# A Two-Helix Minibinder for a RelE/ParE-Family Toxin

The target is a type II toxin-antitoxin system RelE/ParE family toxin from a Verrucomicrobiota bacterium.

Target sequence: MVVGGSRPTCDSAHRSGFGTSACAHPIHCVVNVRKTDAFLADVQRQFEWYAIHAGWDVAEHYLAAVEAACQLLGRHPQLGPRGGFVHPRLREWRSFVVFRPFKKHMVFYEVTGDDVVMRRAMHGHRDLPRRLLEPPGTP

Starting binder, 79 residues: MLLLKLSEKFRKRMEIFREASRAFIRLVMEALRQRRASEGGSEEKKEFSEEMRKMMRKFKKFMLKFAKEVQKLEEELDD

Backbone model:
Amino acid sequence: MVVGGSRPTCDSAHRSGFGTSACAHPIHCVVNVRKTDAFLADVQRQFEWYAIHAGWDVAEHYLAAVEAACQLLGRHPQLGPRGGFVHPRLREWRSFVVFRPFKKHMVFYEVTGDDVVMRRAMHGHRDLPRRLLEPPGTP
Amino acid sequence: MLLLKLSEKFRKRMEIFREASRAFIRLVMEALRQRRASEGGSEEKKEFSEEMRKMMRKFKKFMLKFAKEVQKLEEELDD
């Protein structure tokens, strides 16, 4: 009698109806973290930016922070929220803010089957890396 | 002709650098992963192999040399 038509929430009124239970819960206690070529290229470009403009020590810390994020996401794939991005290709992508001191850097990833797939690494604002690169205690 | 030369030389070096950097970043990130995994009390946790440290030092030198060349090119374009 009262059907889903009483309040169409637009969330999945016309979803395909397949069983996607594997996507809704923790996929594995330990999942493989795979890094795509695009992700590695993004990381490489940002590393180069830091090495050129802030110094090797900052660039090295960036790599360590990204790897720490990857390992954390491998243990907890659901930590990054789904983005709700407008692009269809990005709808399933999750984002995660990298740690101190790289708080404006985000990694974007997808959980596919048994894997956490690192898709992209991006800076949230255009010129903020320079301002973040002026740490007080290092030469 | 000069500008074309700079662009082609820079692009070719960037391709070589990209390939080398991709391999290097994988090695460093794997080494960082292994170091985190062994911080549970192994006395070897704080030591990369001597060969790995040597390789990382050589690659650091290569990267810094490349970074200086990019800074020079950026300054020339600004002038």
């Amino acid at each position: 009698m009262v059907v889903g038509g009483s309040r169409p929430t637009c969330d999945s009124a016309h979803r395909s109806g397949f069983g996607t239970s594997a996507c809704a819960h923790p996929i594995h206690c330990v999942v493989n973290v795979r890094k795509t070529d695009a992700f590695l290229a993004d990381v490489q470009r940002q590393f180069e930016w830091y090495a050129i403009h802030a110094g090797w020590d900052v660039a090295e810390h960036y790599l360590a922070a990204v790897e720490a994020a990857c390992q954390l996401l491998g243990r907890h794939p659901q930590l990054g929220p789904r983005g709700g991005f407008v692009h269809p290709r990005l709808r399933e992508w999750r984002s995660f803010v990298v740690f101190r001191p790289f708080k404006k850097h985000m990694v974007f990833y997808e959980v596919t089957g048994d894997d956490v797939v690192m898709r992209r690494a991006m800076h949230g604002h255009r010129d903020l890396p320079r301002r973040l690169l002026e740490p007080p205690g290092t030469p | 002709m000069l500008l074309l030369k700079l662009s082609e030389k820079f692009r070719k070096r960037m391709e070589i650098f990209r390939e080398a950097s991709r391999a290097f970043i994988r090695l460093v990130m794997e080494a960082l992963r292994q170091r985190r995994a062994s911080e549970g009390g192994s006395e070897e946790k704080k030591e990369f192999s001597e060969e790995m440290r040597k390789m990382m030092r050589k690659f650091k030198k290569f990267m810094l040399k490349f970074a200086k060349e990019v800074q020079k090119l950026e300054e020339e374009l600004d002038d």

Every structure and every verdict on binding below comes from computational prediction, not from measurement.

## Helix 1 along Leu40, Leu63 and Glu67

The first mutant, R26E + L32I, changes two residues on binder helix 1 and is level with the starting design by the score, so the starting design remains the incumbent, the best design so far. Binder Arg26 forms a salt bridge with target Asp37 and packs on target Leu40; Glu26 only grazes Leu40. Ile32 keeps the old leucine's contacts with target Ala64 and Glu67 but loses Leu63. New contacts from binder Ser21 and Arg22, to target Gln44, Glu48 and Leu40, may offset these losses.

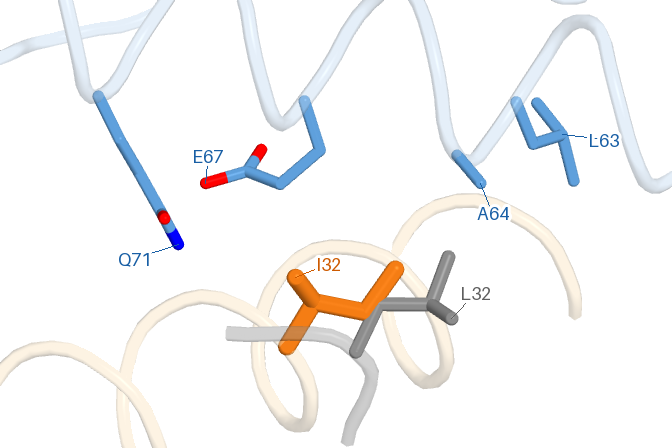
Close-up of L32I near target Leu63, Ala64, Glu67 and Gln71, with the old side chain in gray, the new one in orange and the target's residues in blue. Throughout, dashed lines are the polar contacts of just the one model drawn; only those that persist from model to model count as bonds in the text.

R33M + A67G alters one residue on each binder helix, and the mutant is inferior to the incumbent by the score. In the incumbent, Arg33 lies against target Glu67 and Gln71, while Ala67 touches target Ile52. The mutant's predicted placement is too uncertain for its contacts to be read. Methionine gives up a positive charge beside acidic Glu67, which may contribute.

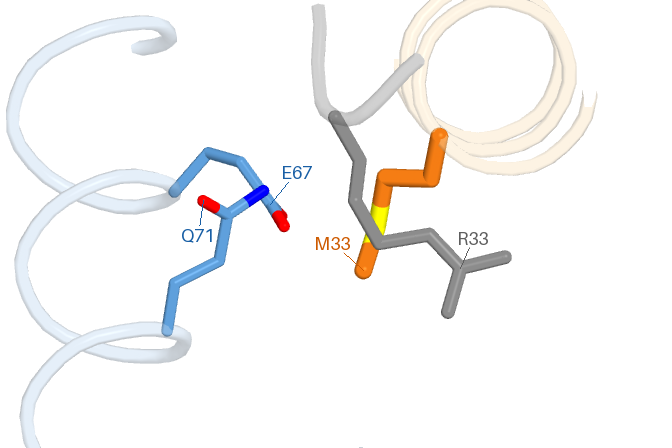
Close-up of R33M, laid onto the earlier design's pose, with target Glu67 and Gln71.

M14Y + I25Q is next, both on helix 1; by the score this mutant is far inferior, and the incumbent stands. Met14 has no lasting contact with the target to begin with, whereas Ile25 packs on target Gln44 and Leu63. No reliable pose emerges for the mutant. Glutamine is polar, and probably a poor replacement for isoleucine against Leu63.

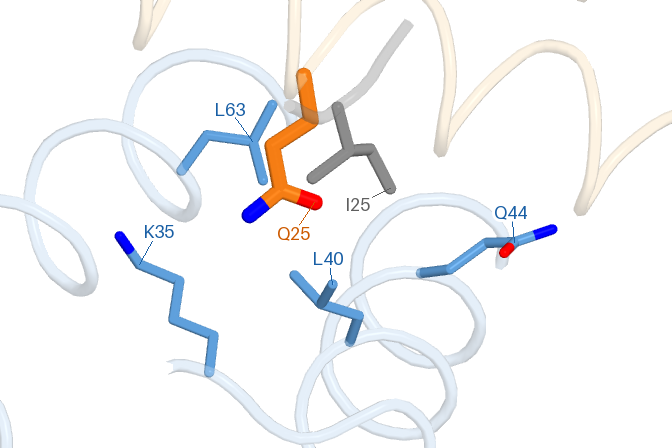
Close-up of I25Q, laid onto the earlier design's pose, with target Lys35, Leu40, Gln44 and Leu63.

With M29F + L32M, two neighboring helix 1 positions change, and the mutant is far superior by the score. It becomes the incumbent, carrying both substitutions forward. Met29 touches target Lys35, Val66 and Glu67; Phe29 keeps Lys35 and Glu67, gives up Val66, and gains Leu40 and Leu63. Met32 holds Ala64 and Glu67 but no longer Leu63. The broad, nonpolar phenylalanine ring plausibly suits the two leucines, though the pair was tested together and the credit cannot be divided.

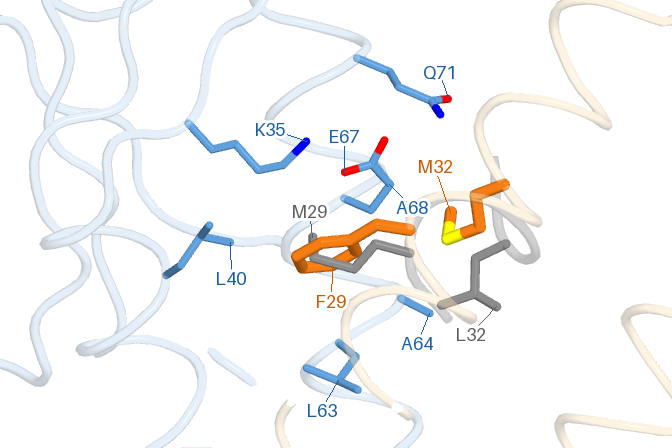
Close-up of M29F and L32M with target Lys35, Leu40, Leu63, Ala64, Glu67, Ala68 and Gln71.

F17L + M32L keeps both helix 1 side chains nonpolar, yet the result is far inferior to the new incumbent by the score. Phe17 packs on target Glu48 and Ile52; Leu17 retains only Ile52. Leu32 keeps Glu67 and loses Ala64. Phe29 and Arg36 of the binder pick up target Val43 and Gln71, respectively. Loss of the larger aromatic surface at 17 may matter, but the modest contact changes do not account for so large a drop. The incumbent is unchanged.

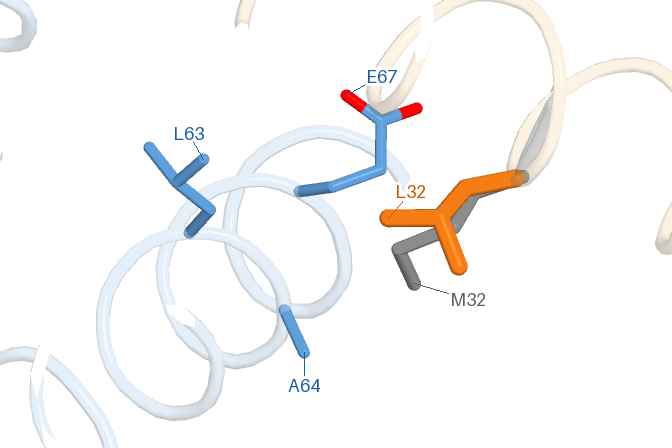
Close-up of M32L, with the old binder laid onto the new pose, near target Leu63, Ala64 and Glu67.

## Helix 1 between Glu48 and Lys35

S21H + F29L tests a small polar position and a large aromatic one on helix 1. By the score the mutant is far inferior and is set aside. Ser21 packs on target Phe47 and Glu48, and Phe29 on target Lys35, Leu40, Leu63 and Glu67. The prediction does not settle on a trustworthy arrangement for the replacements. Histidine is bulkier than serine, so crowding at 21 is one possible cause.

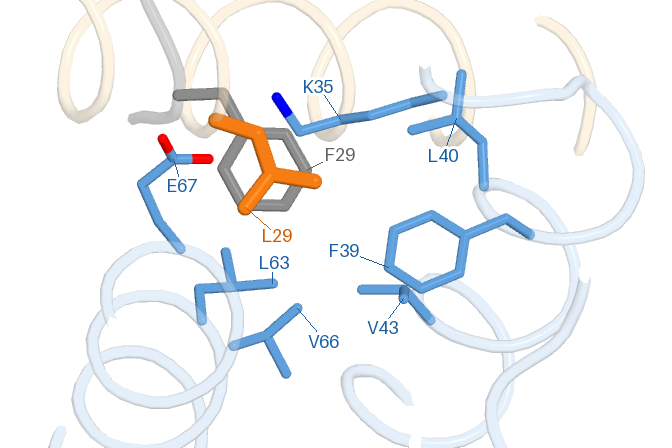
Close-up of F29L with target Lys35, Phe39, Leu40, Val43, Leu63, Val66 and Glu67.

F17L + F29L shortens two helix 1 aromatics at once, and the incumbent is far superior to it by the score. Leu17 loses its hold on Glu48 and Ile52, and Leu29 keeps Lys35 and Leu63 but not Leu40 or Glu67. The whole binder shifts: the backbone hydrogen bond from Arg18 to target Gln44 disappears, as does Ser21's packing, while Arg22 reaches Leu40 and Ala41 and Arg26 pairs with Asp37. Leucine's smaller nonpolar surface probably anchors the helix less well.

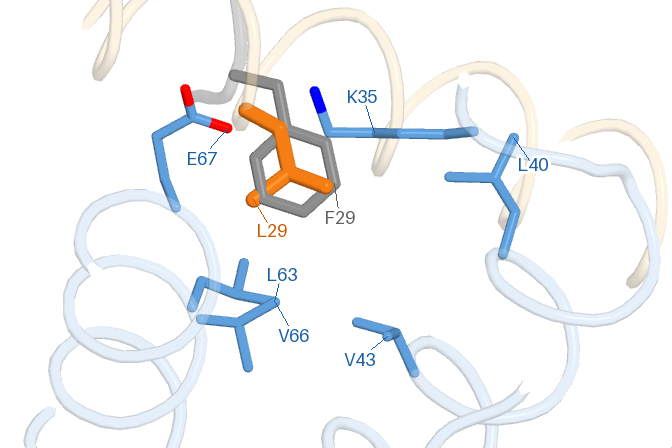
Close-up of F29L with target Lys35, Leu40, Val43, Leu63, Val66 and Glu67.

I25F + R33H makes one helix 1 residue larger and removes most of the charge from another; far inferior by the score, it leaves the incumbent in place. Phe25 keeps Ile25's contacts with target Gln44, Phe47 and Leu63 and adds Val43, and His33 gains a hydrogen bond to Gln71. The pose moves, however, costing Phe17 its contact with Ile52 and Ser21 its contacts with Phe47 and Glu48. The extra bulk at 25 may push the helix out of place.

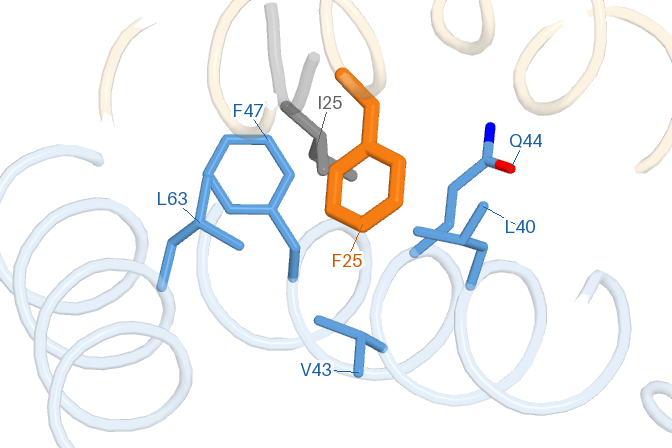
Close-up of I25F with target Leu40, Val43, Gln44, Phe47 and Leu63.

R36F + A67G pairs a helix 1 substitution with one on helix 2, and again the mutant is far inferior by the score, so neither change is kept. Arg36 sits near target Arg75, a like charge, and Ala67 packs on target Ala51. Removing that arginine might be expected to help, but the mutant has no dependable pose to show whether it does. Glycine lacks alanine's small nonpolar side chain, a possible part of the loss.

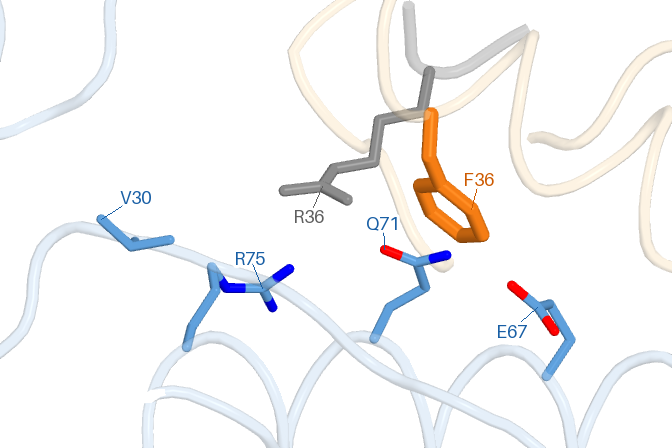
Close-up of R36F with target Val30, Glu67, Gln71 and Arg75.

F29H + E74D touches both helices and is far inferior to the incumbent by the score. His29 makes hydrogen bonds to target Lys35 and Glu67 and packs on Val3, but no longer meets Leu40 or Leu63. On helix 2, Glu74 bonds with and packs on target His53; the shorter Asp74 makes no lasting contact. Gln71 also loses its hydrogen bond to the backbone of Ile52, although binder Lys60 gains a salt bridge with target Asp57. Polar contacts at 29 seem a poor exchange for nonpolar ones. The incumbent persists.

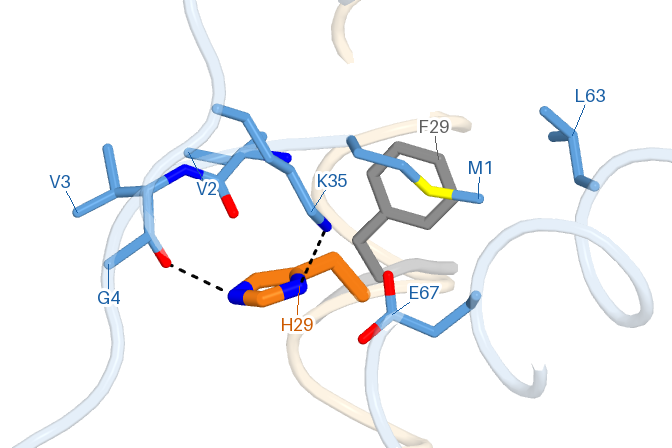
Close-up of F29H with target Met1, Val2, Val3, Gly4, Lys35, Leu63 and Glu67.

## Helix 2 beside Ile52, His53 and Trp56

K60Y + Q71R changes two helix 2 residues, and by the score it is far inferior, leaving the incumbent as it was. Lys60 packs on target Trp56, and Gln71's side chain bonds to the backbone of target Ile52. Nothing firm can be said of the new contacts, since the pose is unreliable. Arginine is longer than glutamine and charged, so it may not fit the same place.

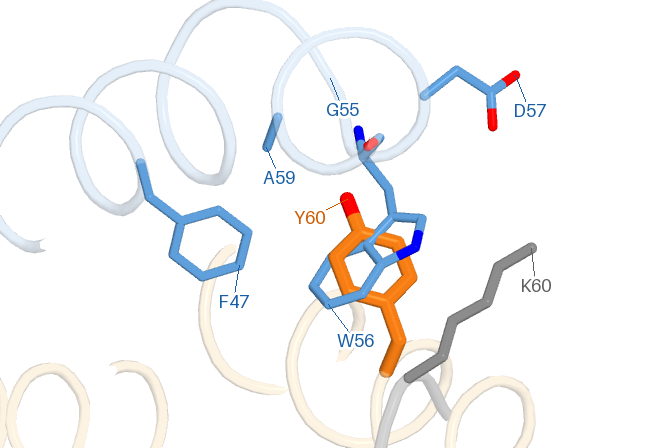
Close-up of K60Y, laid onto the earlier design's pose, with target Phe47, Gly55, Trp56, Asp57 and Ala59.

R18H + S21D returns to helix 1 and is far inferior to the incumbent by the score, so it is not adopted. Arg18 bonds to target Gln44 through its backbone, while its side chain packs on and forms a salt bridge with target Glu48. Ser21 packs on Phe47 and the same glutamate. The mutant's pose is not trustworthy, but trading positive charge for negative near Glu48 is likely to be unfavorable.

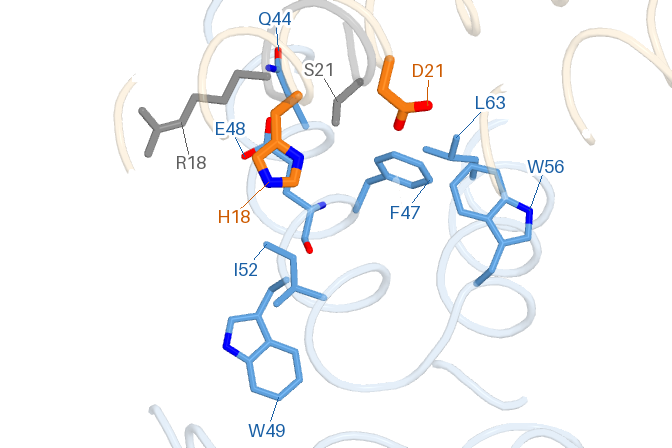
Close-up of R18H and S21D, laid onto the earlier design's pose, with target Gln44, Phe47, Glu48, Trp49, Ile52, Trp56 and Leu63.

K60L + E74S removes a charge from each of two helix 2 positions. The score places it far inferior, and the incumbent keeps both residues. Lys60 packs on target Trp56; Glu74 packs on target His53 and hydrogen-bonds to it. The mutant is not docked with any certainty. Serine is shorter than glutamate and uncharged, so it may fail to replace the contact with His53.

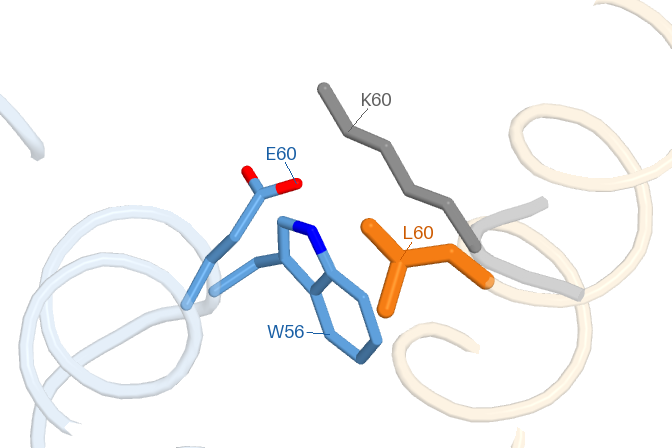
Close-up of K60L, laid onto the earlier design's pose, with target Trp56 and Glu60.

F24W + Q71G enlarges an aromatic on helix 1 and strips a side chain from helix 2, and the mutant is superior by the score. Both substitutions carry forward into a new incumbent. Trp24 keeps target Phe47 and Trp56 but loses Leu63, and Gly71 gives up the hydrogen bond to Ile52's backbone, leaving only a faint touch. The contacts alone therefore do not explain the gain. Tryptophan's larger aromatic surface may suit Phe47 and Trp56, but the two changes are not separated.

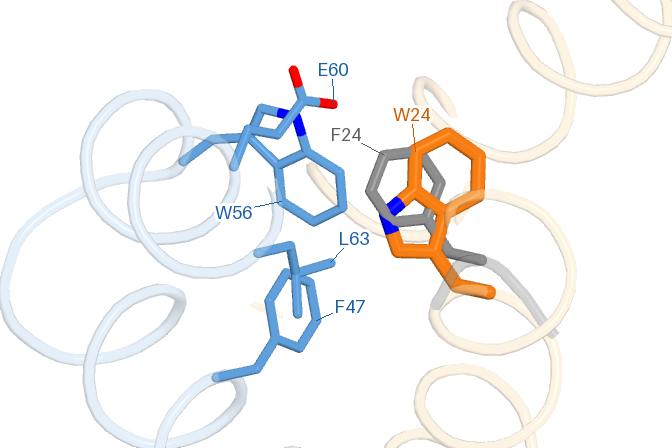
Close-up of F24W with target Phe47, Trp56, Glu60 and Leu63.

M14H + E74I places a histidine on helix 1 and an isoleucine on helix 2; measured against the new incumbent, it is far inferior by the score. Met14 now packs on target Ile52, a contact His14 does not keep. Ile74 loses Glu74's hydrogen bond to His53 and only skims Ile52. A nonpolar side chain cannot replace that hydrogen bond, a likely part of the cost. The incumbent remains.

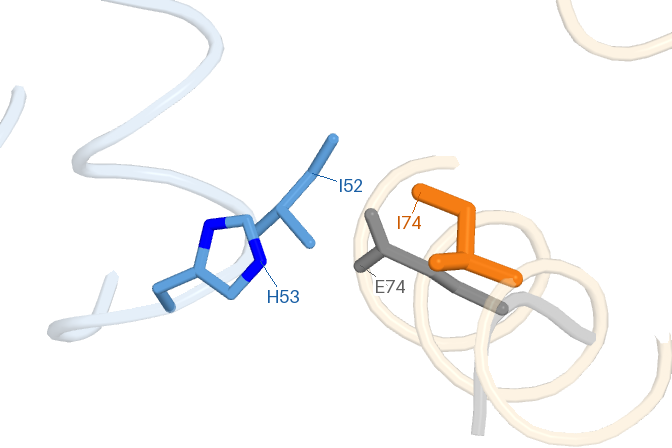
Close-up of E74I with target Ile52 and His53.

## Both helices around Leu40, Gln44 and Trp56

R26L + M63F puts a nonpolar residue on helix 1 and an aromatic on helix 2, and is far inferior to the incumbent by the score. Leu26 packs on target Leu40, which Arg26 hardly meets, and Phe63 keeps Met63's contacts with Phe47 and Trp56. Ser21 and Arg22 gain hydrogen bonds to Glu48 and Gln44. Against this, Met14 loses Ile52 and Arg18 loses Glu48. These local changes do not clearly explain the size of the drop. Neither substitution is retained.

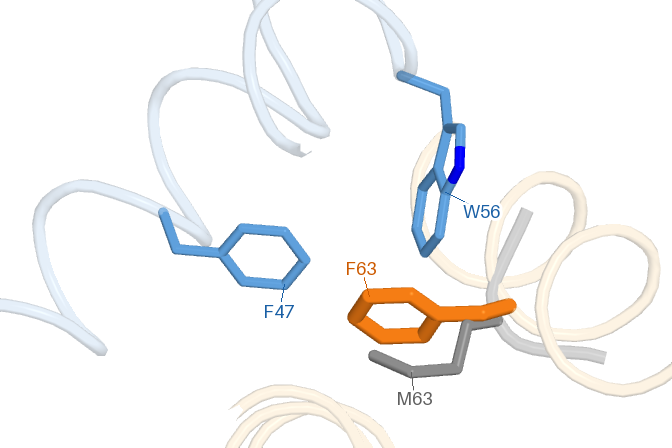
Close-up of M63F with target Phe47 and Trp56.

R18D + A67R reverses a charge on helix 1 and adds one on helix 2; the mutant is far inferior by the score, and the incumbent holds. Arg18 packs on target Glu48 and bonds to Gln44 through its backbone, while Ala67 rests on target Ala51. The new pose is too doubtful to interpret, but an aspartate near Glu48 probably meets like charge.

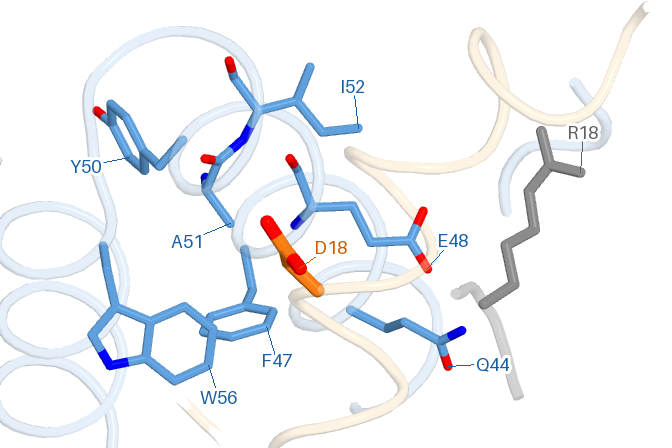
Close-up of R18D, laid onto the earlier design's pose, with target Gln44, Phe47, Glu48, Tyr50, Ala51, Ile52 and Trp56.

R18Q + R36A takes a positive charge from each of two helix 1 positions. It too is far inferior by the score, and is not carried forward. Besides Arg18's contacts with Gln44 and Glu48, the incumbent has a hydrogen bond from Arg36 to target Gln71, despite nearby Arg75. The mutant's placement is uncertain; alanine is too small and nonpolar to replace that bond, which may contribute.

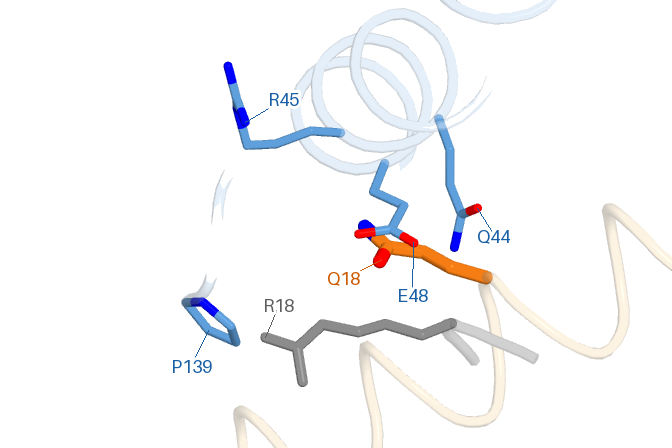
Close-up of R18Q, laid onto the earlier design's pose, with target Gln44, Arg45, Glu48 and Pro139.

The overall best is thus the starting design with M29F + L32M + F24W + Q71G, far superior to the start by the score.

Final binder: MLLLKLSEKFRKRMEIFREASRAWIRLVFEAMRQRRASEGGSEEKKEFSEEMRKMMRKFKKFMLKFAKEVGKLEEELDD

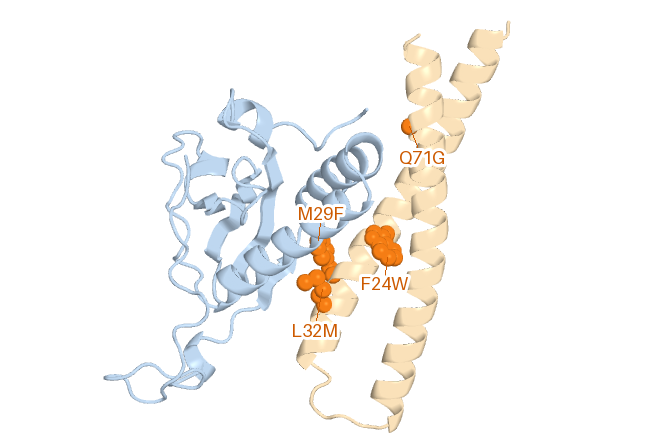
The whole final complex, with the target in pale blue, the binder in pale orange and the side chains that differ from the start as orange spheres.

## What this target wants from a binder

The predictions favor a nonpolar core on helix 1. Phenylalanine at 29 meets target Lys35, Leu40, Leu63 and Glu67, and both leucine and histidine there come with large losses. Phenylalanine at 17 and isoleucine at 25 also look worth keeping: leucine at 17, and either glutamine or phenylalanine at 25, appear only in inferior mutants. Tryptophan at 24 and methionine at 32 belong to superior pairs, so their separate value is unproven.

Around that core, the predictions favor arginine at 18 and small serine at 21 beside target Glu48; negative charge is best avoided at both. On helix 2, they favor glutamate at 74 for target His53, lysine at 60 and methionine at 63 against target Trp56, and a small alanine at 67. Glycine at 71 is accepted alongside Trp24, whereas arginine there appears in a far inferior mutant.

Every mutant changes two positions, so these are preferences rather than isolated effects. Arg33 and Arg36 are also safer kept than replaced, though their own contributions remain unclear. The broader lesson is to match large nonpolar side chains to the leucines and aromatics, keep charges complementary, and not assume that an added contact improves the whole: several far inferior mutants gain contacts in one place while losing them in another.